# Meeting a Greasy Helical Surface: A Minibinder Against TsaB

## The problem at the surface

How does a small protein hold on to a surface that is mostly greasy but edged with charge? That is the problem posed by TsaB, the tRNA threonylcarbamoyladenosine biosynthesis protein, here from Cardiobacteriaceae. The sequence shown may be only one domain of it.

Target sequence: MIPPNKHSTLLALDTSGPACSVALLAGGNTLQAYELEAQKHTREILPLVDKLLQKGGIEKSAIQGIIISAGPGAFTGLRVGAAVAMGLAAAWNVPLLPVSSLALLAATVQRHSGANKILAVMDARMGEVYAGLYENGACTGEDRVCAPEALPAAWFEGALVAGAGTVYADRFPTGATLAEDHYMPEAIDAFSLLDSAAWQPPLQGIELHYLRNDVVQR

The binder is a 70-residue minibinder, and it starts as follows.

Starting design: MLDVKVPRAIFRLILQEYYEEVKDESDSPEFKEAYEDFRNNPTKESDKRFAEELSKVTGQEFANLFKEDD

The predicted pose of the binder on its target:
């Protein structure tokens, strides 16, 4: 069986941050929808998917794969998104592609800014960031969670620093280049990440990228 | 409205994860009791009851969106 690719009909979901976004790739065209209200974002996943399928005129039976951001990010949003993605993939009998939320953020920043070297930063709470270095869409520095001061100085050289973690910009090296716009991961950019990980069966389970070891058991 | 049929284990996982997101939004004794039965006495009946109570808290119709396999 050939893995899904850019010619496939694909659904992408992102619940890693304060927004929920969903995107549909079909016939080379893309559609996206958002829920930006933090208290509602995960509740809107399925309505947003339904809306995109209707808007695109795509039957659910035509979906060939589902891409889900697997973290790092907001703990409860990631778990809800993963569970919903597994449910859809199982119900439609299609594979899942888990992608890094930092890779997704970097892809979004690249599409909007044109920058080729991106230091993607998310707010990891407690004065720390989730960070990853992305060059021409590829991870070139291992994703990590740390204090901003612990990021390698070399990661800032020639990089556009972008994402909600720029709230800690006064703790970056002097002269860091900060994105002027607020960037969040957008599900539509998942379609540029098809080679970033392996497609998996829906019942395998999604390994979330918590990066922290202090995730509270629920 | 999107209609999906999932294996019971995945349905229960979806309910659990939405509960973790919204558990502090309601003080309803019915909601809390339904969750306790869902966790401690898992049956198709307790799953359905919890799905109904969770729907009230979230505004989502879980019983209609994620149906257990028969």
């Amino acid at each position: 069986m050939i893995p899904p690719n850019k010619h496939s009909t694909l659904l992408a979901l992102d619940t890693s941050g304060p927004a929920c976004s969903v995107a549909l790739l079909a016939g080379g065209n893309t559609l996206q929808a958002y829920e930006l209200e933090a208290q509602k974002h995960t509740r809107e996943i399925l309505p947003l998917v339904d809306k995109l399928l209707q808007k695109g005129g795509i039957e659910k039976s035509a979906i060939q794969g589902i891409i889900i951001s697997a973290g790092p990010g907001a703990f409860t949003g990631l778990r809800v998104g993963a569970a919903v993605a597994m449910g859809l993939a199982a119900a439609w009998n299609v594979p899942l592609l888990p992608v890094s939320s930092l890779a997704l953020l970097a892809a979004t920043v690249q599409r909007h800014s044109g920058a080729n070297k991106i230091l993607a930063v998310m707010d990891a709470r407690m004065g720390e960031v989730y960070a990853g270095l992305y060059e021409n869409g590829a991870c070139t520095g291992e994703d990590r969670v740390c204090a901003p001061e612990a990021l390698p100085a070399a990661w800032f050289e020639g990089a556009l620093v972008a994402g909600a973690g720029t709230v800690y910009a006064d703790r970056f090296p002097t002269g860091a280049t900060l994105a002027e716009d607020h960037y969040m991961p957008e599900a539509i950019d998942a379609f540029s990440l098809l080679d970033s990980a392996a497609w998996q069966p829906p019942l395998q389970g999604i390994e979330l990228h918590y990066l922290r070891n202090d995730v509270v058991q629920r | 409205m999107l209609d999906v049929k999932v294996p019971r284990a995945i349905f229960r996982l979806i309910l659990q994860e939405y509960y973790e997101e919204v558990k502090d939004e309601s003080d309803s004794p019915e909601f809390k009791e339904a969750y306790e039965d869902f966790r401690n006495n898992p049956t198709k009946e307790s799953d359905k009851r919890f799905a109904e109570e969770l729907s009230k808290v979230t505004g989502q119709e879980f019983a209609n969106l994620f149906k257990e396999d028969d």

All the structures and outcomes below are computed, not measured, and the predicted effects on binding may be mistaken.

The target site is built almost entirely from helices. Its leucines, valines, alanines and W92 want nonpolar partners, while R43, R79 and K60 carry positive charge. The starting binder meets it with an N-terminal loop, then helix 1, then a few residues near its C-terminal end. Each variant changes the working design, which is replaced only when a variant is predicted to be better.

## The R43 edge and the binder's tail

Position 60 of the binder lies in a loop near the target's R43. Is Q60I an upgrade?

Result: Yes, a predicted upgrade, and I60 enters the working design. Q60 uses its side chain to hydrogen-bond to the backbone of the target's R43 and also rests against that residue. I60 keeps the resting contact and gives up the hydrogen bond. Elsewhere, the binder's V4 loses its contact with the target's W92. Nothing in these contacts accounts for a gain; perhaps a nonpolar side chain simply suits this spot better than a polar one.

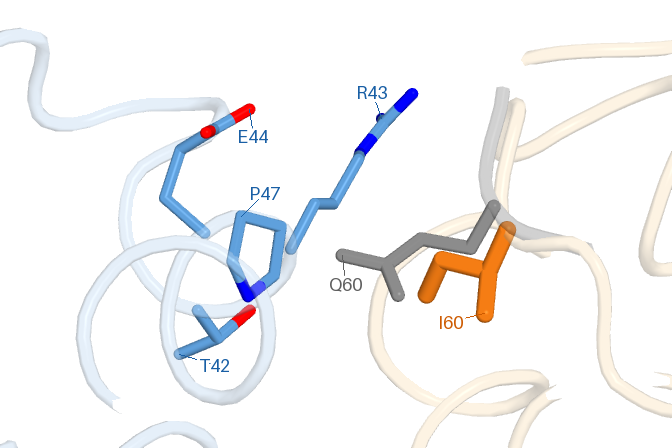
Close-up of Q60I near the target's T42, R43, E44 and P47, with the old side chain in gray, the new one in orange and the target's residues in blue. Only one of the repeated predictions is pictured each time, with dashes for its possible hydrogen bonds; a bond that most other predictions lack is treated as absent in the text.

Position 20 is in helix 1, where the glutamate has no lasting contact with the target. Should E20F be considered a gain-of-binding variant?

Result: No, binding is predicted to be neutral, so the working design keeps E20. The large aromatic ring of F20 does find something to lean on, the target's R218. One added contact evidently need not change the prediction, and this one may be worth little.

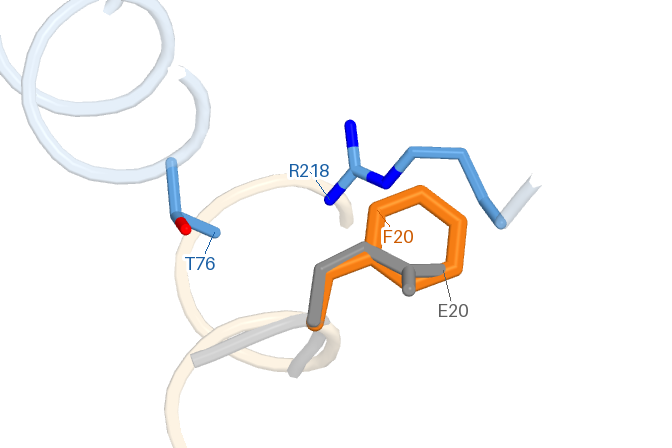
Close-up of E20F, with the target's T76 and R218.

Position 65 sits in the C-terminal loop, where the binder's leucine lies against the target's L46. What is the expected binding outcome of L65M?

Result: Probably unchanged binding, and L65 stays. M65 touches the same L46, while the neighbouring F66 of the binder lets go of it. Leucine and methionine are both nonpolar and similar in size, which may be why the exchange matters so little.

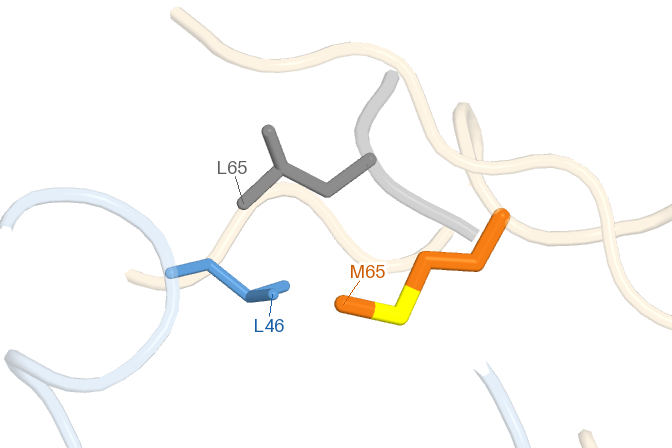
Close-up of L65M beside the target's L46, with the old binder laid onto the new pose.

## Helix 1 beside T42, R43 and V80

In helix 1, the binder's E21 faces the target's T42, T76 and V80. Categorise E21L: affinity-enhancing, affinity-reducing, or affinity-neutral.

Result: Affinity-reducing, by prediction, so E21 remains. The glutamate hydrogen-bonds to T42 and T76 and also rests on T42 and V80. L21 covers T42, V80 and R43, but a nonpolar side chain cannot replace those hydrogen bonds, a likely part of the cost. The binder's Y18 also loses its hydrogen bond to the backbone of T42. New backbone hydrogen bonds from the binder's M1 and L2 to the target's K60 do not make up the difference.

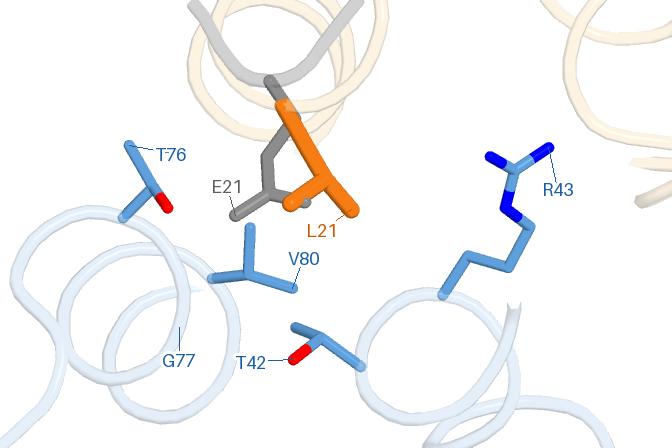
Close-up of E21L, with the target's T42, R43, T76, G77 and V80.

Back to position 20, this time with a small polar side chain. Is E20N an upgrade?

Result: No, more of a sidegrade in the prediction, and the working design stands. Neither E20 nor N20 holds the target. Around them, the binder's V4 meets W92, P7 meets A90 and I10 meets G87, while F66 leaves L46. These shifts bring no predicted benefit. With an aromatic and a polar replacement both neutral, position 20 looks tolerant.

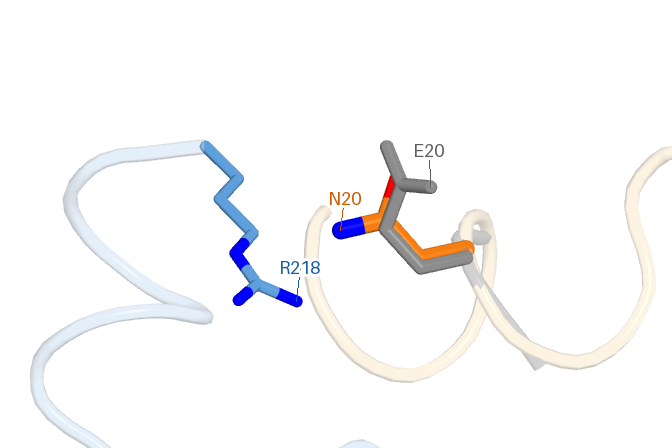
Close-up of E20N, with the target's R218.

Position 37 belongs to helix 2, away from the target. Should D37E be considered a gain-of-binding variant?

Result: No, predicted binding is neutral, and D37 is kept. Neither side chain touches the target, and no other contact changes. The replacement keeps the negative charge and adds only a little length, so a flat outcome is unsurprising.

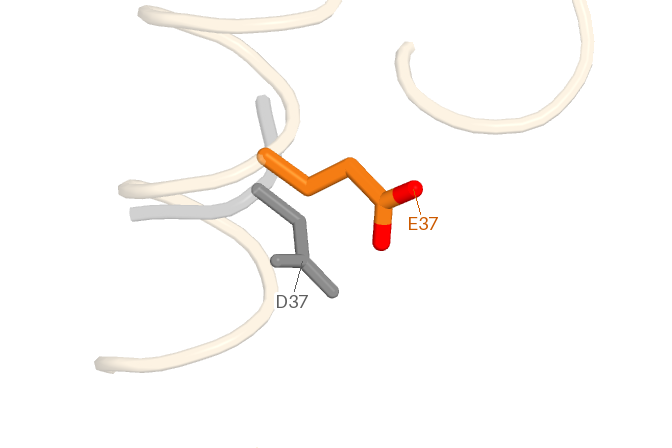
Close-up of D37E, with no target residue close enough to be drawn.

Now three replacements at once, two in helix 1 and one in the loop at position 60. What is the expected binding outcome of E20T+E21L+I60K?

Result: Probably diminished binding, by a large margin, so none of the three is carried forward. T20 has no contact, as before. L21 again gives up the hydrogen bonds of E21, resting on T42, R43 and T76. K60 stays against the target's R43 and forms a salt bridge with its E44. Placing a lysine beside an arginine brings like charges together, which may outweigh that bridge, but the three effects cannot be separated here.

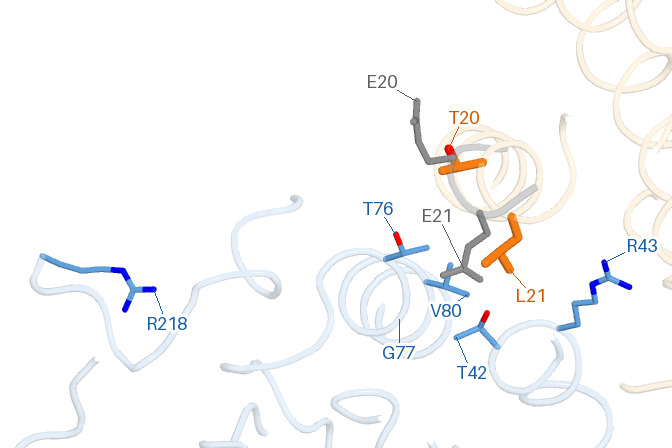
Close-up of E21L and E20T, with the target's T42, R43, T76, G77, V80 and R218.

Just beyond helix 1, the binder's E25 forms a salt bridge with the target's R43. Categorise E25R: affinity-enhancing, affinity-reducing, or affinity-neutral.

Result: Affinity-reducing, and the predicted loss is large; E25 stays. The replacement turns an attraction into a repulsion, with R25 close to the target's R43. That is the likely reason. Notice that V4, P7 and I10 gain the same contacts as they do with E20N, so those contacts alone do not signal better binding.

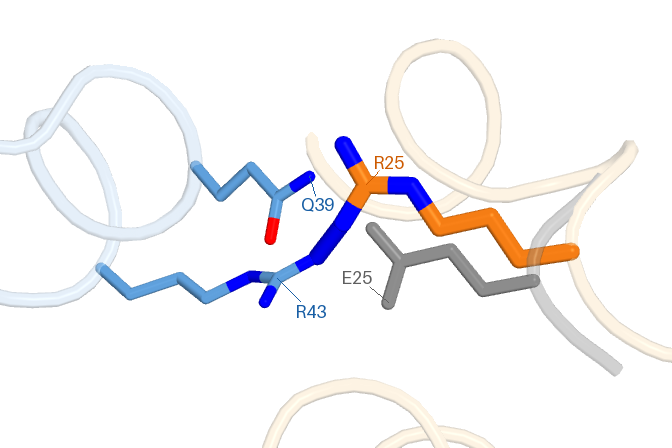
Close-up of E25R, with the target's Q39 and R43.

## The N-terminal loop and the framework behind it

Position 5 lies in the N-terminal loop, at the fringe of the target's A91. Is K5D an upgrade?

Result: No, more of a sidegrade as modelled, and K5 is retained. Both side chains only graze A91. The charge is reversed, yet neither version has a charged partner on the target, which may be why little changes. Small gains by the binder's P7, I10 and I14 come with the loss of F66 from the target's L46.

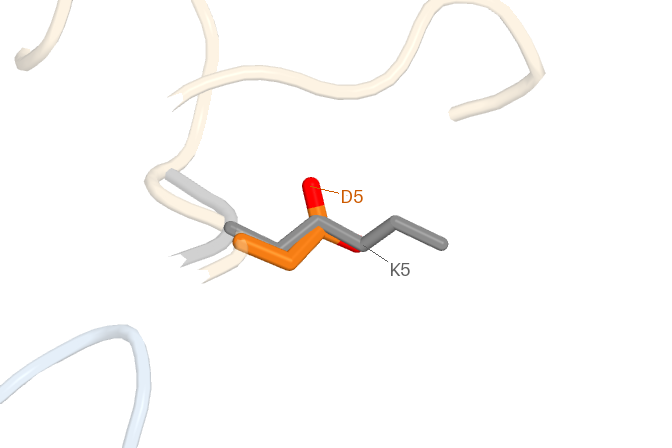
Close-up of K5D, with no target residue close enough to be drawn.

The next variant returns to position 21 with two companions: position 9 in helix 1 and position 64 in the C-terminal loop. Should A9P+E21L+N64K be considered a gain-of-binding variant?

Result: Yes, it is predicted to gain binding, and all three replacements join the working design. P9 and K64 do not touch the target. L21 rests on T42, R43 and V80, just as it does when introduced alone, and Y18 again loses its hold on T42. Since E21L alone is predicted to be worse, the gain must depend on its companions, or on the combination. Which one matters is not known, and the contacts do not settle it.

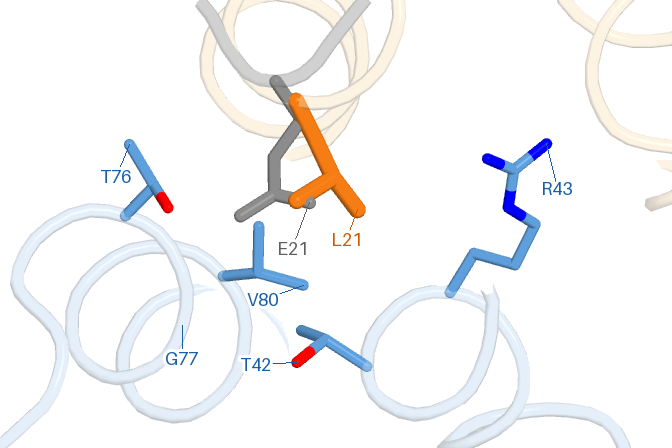
Close-up of E21L, with the target's T42, R43, T76, G77 and V80.

At the very start of the binder, M1 just brushes the target's D50. What is the expected binding outcome of M1L?

Result: Probably diminished binding, so M1 stays. This is a puzzle, because L1 appears to do more: it rests on the target's L46 and makes a backbone hydrogen bond to D50. The contacts do not explain the loss.

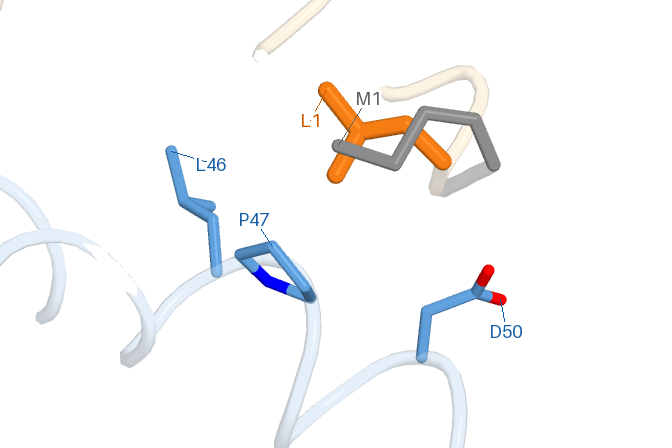
Close-up of M1L, with the target's L46, P47 and D50.

In helix 3, the binder's T58 sits at the margin of the target's R43. Categorise T58V: affinity-enhancing, affinity-reducing, or affinity-neutral.

Result: Affinity-neutral, by prediction, and T58 remains. V58 rests more firmly on R43, but the binder's Y18 gives up its contact with L46. The two changes may roughly cancel.

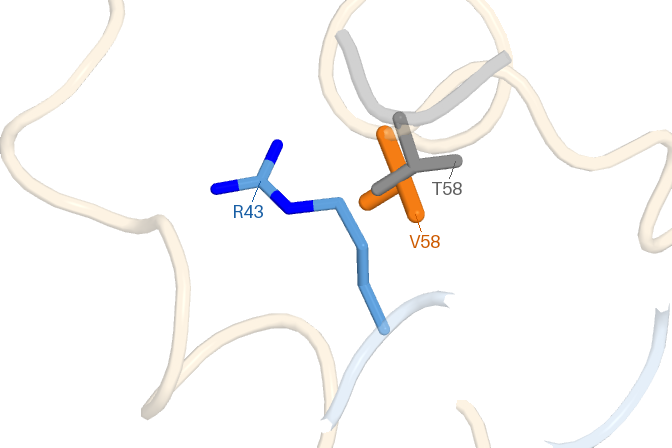
Close-up of T58V, with the target's R43.

Position 47 is also in helix 3, but out of reach of the target. Is D47S an upgrade?

Result: Yes, a predicted upgrade, and S47 is carried forward. Neither side chain meets the target, and the only listed change is the loss of Y18's contact with L46. The replacement removes a negative charge, but the contacts do not show why that should help.

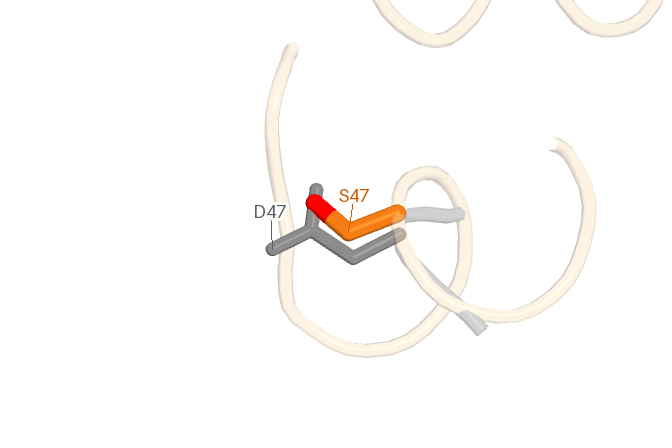
Close-up of D47S, with no target residue close enough to be drawn.

## The greasy stretch from M86 to W92

Here the binder's V4 rests on the target's L88 and W92, and its I10 on M86, G87 and L203. With E25 changed as well, should V4I+I10T+E25L be considered a gain-of-binding variant?

Result: No, it is predicted to lose binding, and heavily; the working design is unchanged. I4 still covers W92, along with A91. T10, smaller and more polar, keeps only a faint touch on A90. L25 has no charge to offer R43 and rests on R79 instead. Losing the nonpolar grip at 10 and the salt bridge at 25 plausibly both hurt, though their shares are unknown.

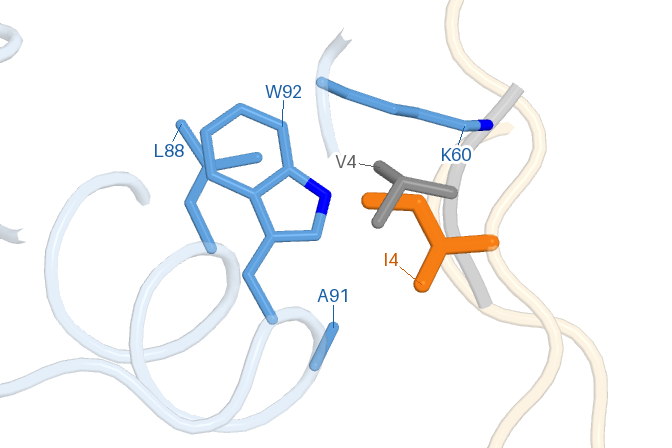
Close-up of V4I, with the target's K60, L88, A91 and W92.

The binder's V6 touches the target's G87, while Y18 rests on R43 and V80 and its side chain hydrogen-bonds to the backbone of R43. What is the expected binding outcome of V6A+Y18W+E25Y?

Result: Probably diminished binding, again by a large margin, so all three originals stay. The model does not place this variant reliably, so its new contacts cannot be read. Y25 cannot supply the negative charge of E25, one plausible contributor among three changes.

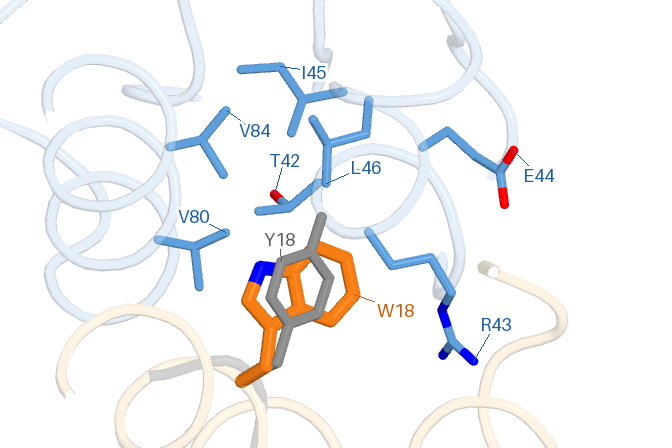
Close-up of Y18W, with the variant laid onto the earlier design's pose and the target's T42, R43, E44, I45, L46, V80 and V84.

In the N-terminal loop, the binder's L2 lies against the target's V49, D50 and K60, and its backbone hydrogen-bonds to D50. Categorise L2F+K5I+I10P: affinity-enhancing, affinity-reducing, or affinity-neutral.

Result: Affinity-reducing, with a large predicted loss, and nothing is carried forward. Once more the placement is too uncertain to read contacts from. Giving up isoleucine's nonpolar bulk at position 10 may contribute, but the trio does not isolate it.

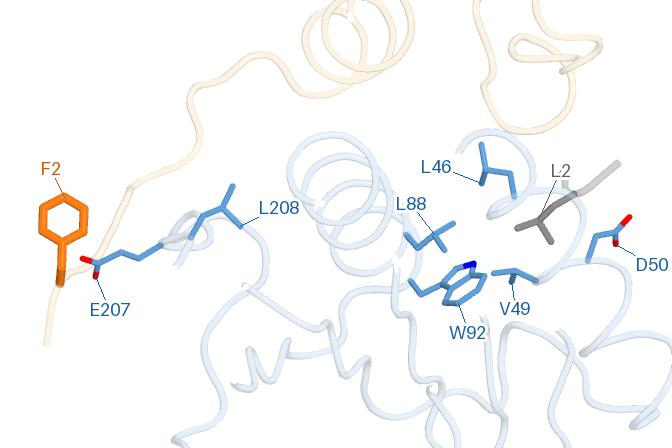
Close-up of L2F, with the variant laid onto the earlier design's pose and the target's L46, V49, D50, L88, W92, E207 and L208.

The binder's P7 rests on the target's A90, and its I60 now rests on P47. Is P7T+I10E+I60E an upgrade?

Result: No, a downgrade, and a large one as predicted; the working design holds. T7 and E60 lose their contacts, and E10 reaches only A90. The whole binder shifts, and the backbone hydrogen bonds from L2 to D50 and from D3 to K60 disappear. Putting charge where isoleucine met a nonpolar surface is a likely problem, though the blame is shared.

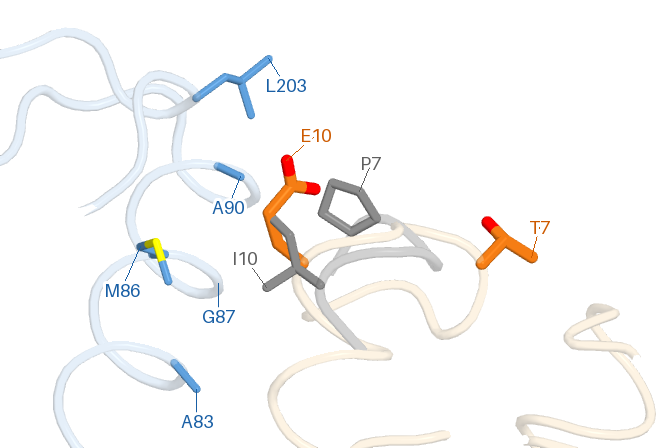
Close-up of I10E and P7T, with the target's A83, M86, G87, A90 and L203.

## The finished complex

The last working design is the overall best. It carries Q60I, A9P, E21L, N64K and D47S, and is predicted to bind far better than the start.

Final design: MLDVKVPRPIFRLILQEYYELVKDESDSPEFKEAYEDFRNNPTKESSKRFAEELSKVTGIEFAKLFKEDD

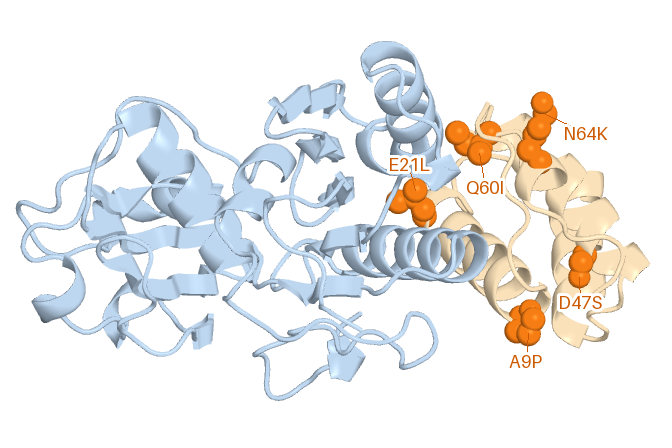
The whole final complex, with the target in pale blue, the binder in pale orange and the side chains that differ from the start shown as orange spheres.

## What this target wants from a binder

The predictions favor nonpolar side chains along the binder's N-terminal loop and the inner face of helix 1. L2, V4, V6, P7, I10, L13 and I14 cover the target's greasy surface from V49 to W92. Position 10 deserves particular care: threonine, proline and glutamate all appear in heavily losing variants, though never alone.

They favor a negative charge at position 25, facing the target's R43. Arginine there is costly on its own, and leucine and tyrosine appear only in losing combinations. E17 offers a similar salt bridge to R79, but no variant tests it.

At position 60, isoleucine is favored over glutamine; lysine and glutamate look unpromising, though both were tried only in company. At position 21, leucine depends on its setting: worse alone, yet part of a winning trio. Y18 is best left in place, on the thin evidence of one combined variant.

Positions 20, 37 and 5 look forgiving, at least to the single replacements tried. Finally, do not judge a design by counting contacts: M1L adds some and is predicted to lose, while D47S adds none and is predicted to gain.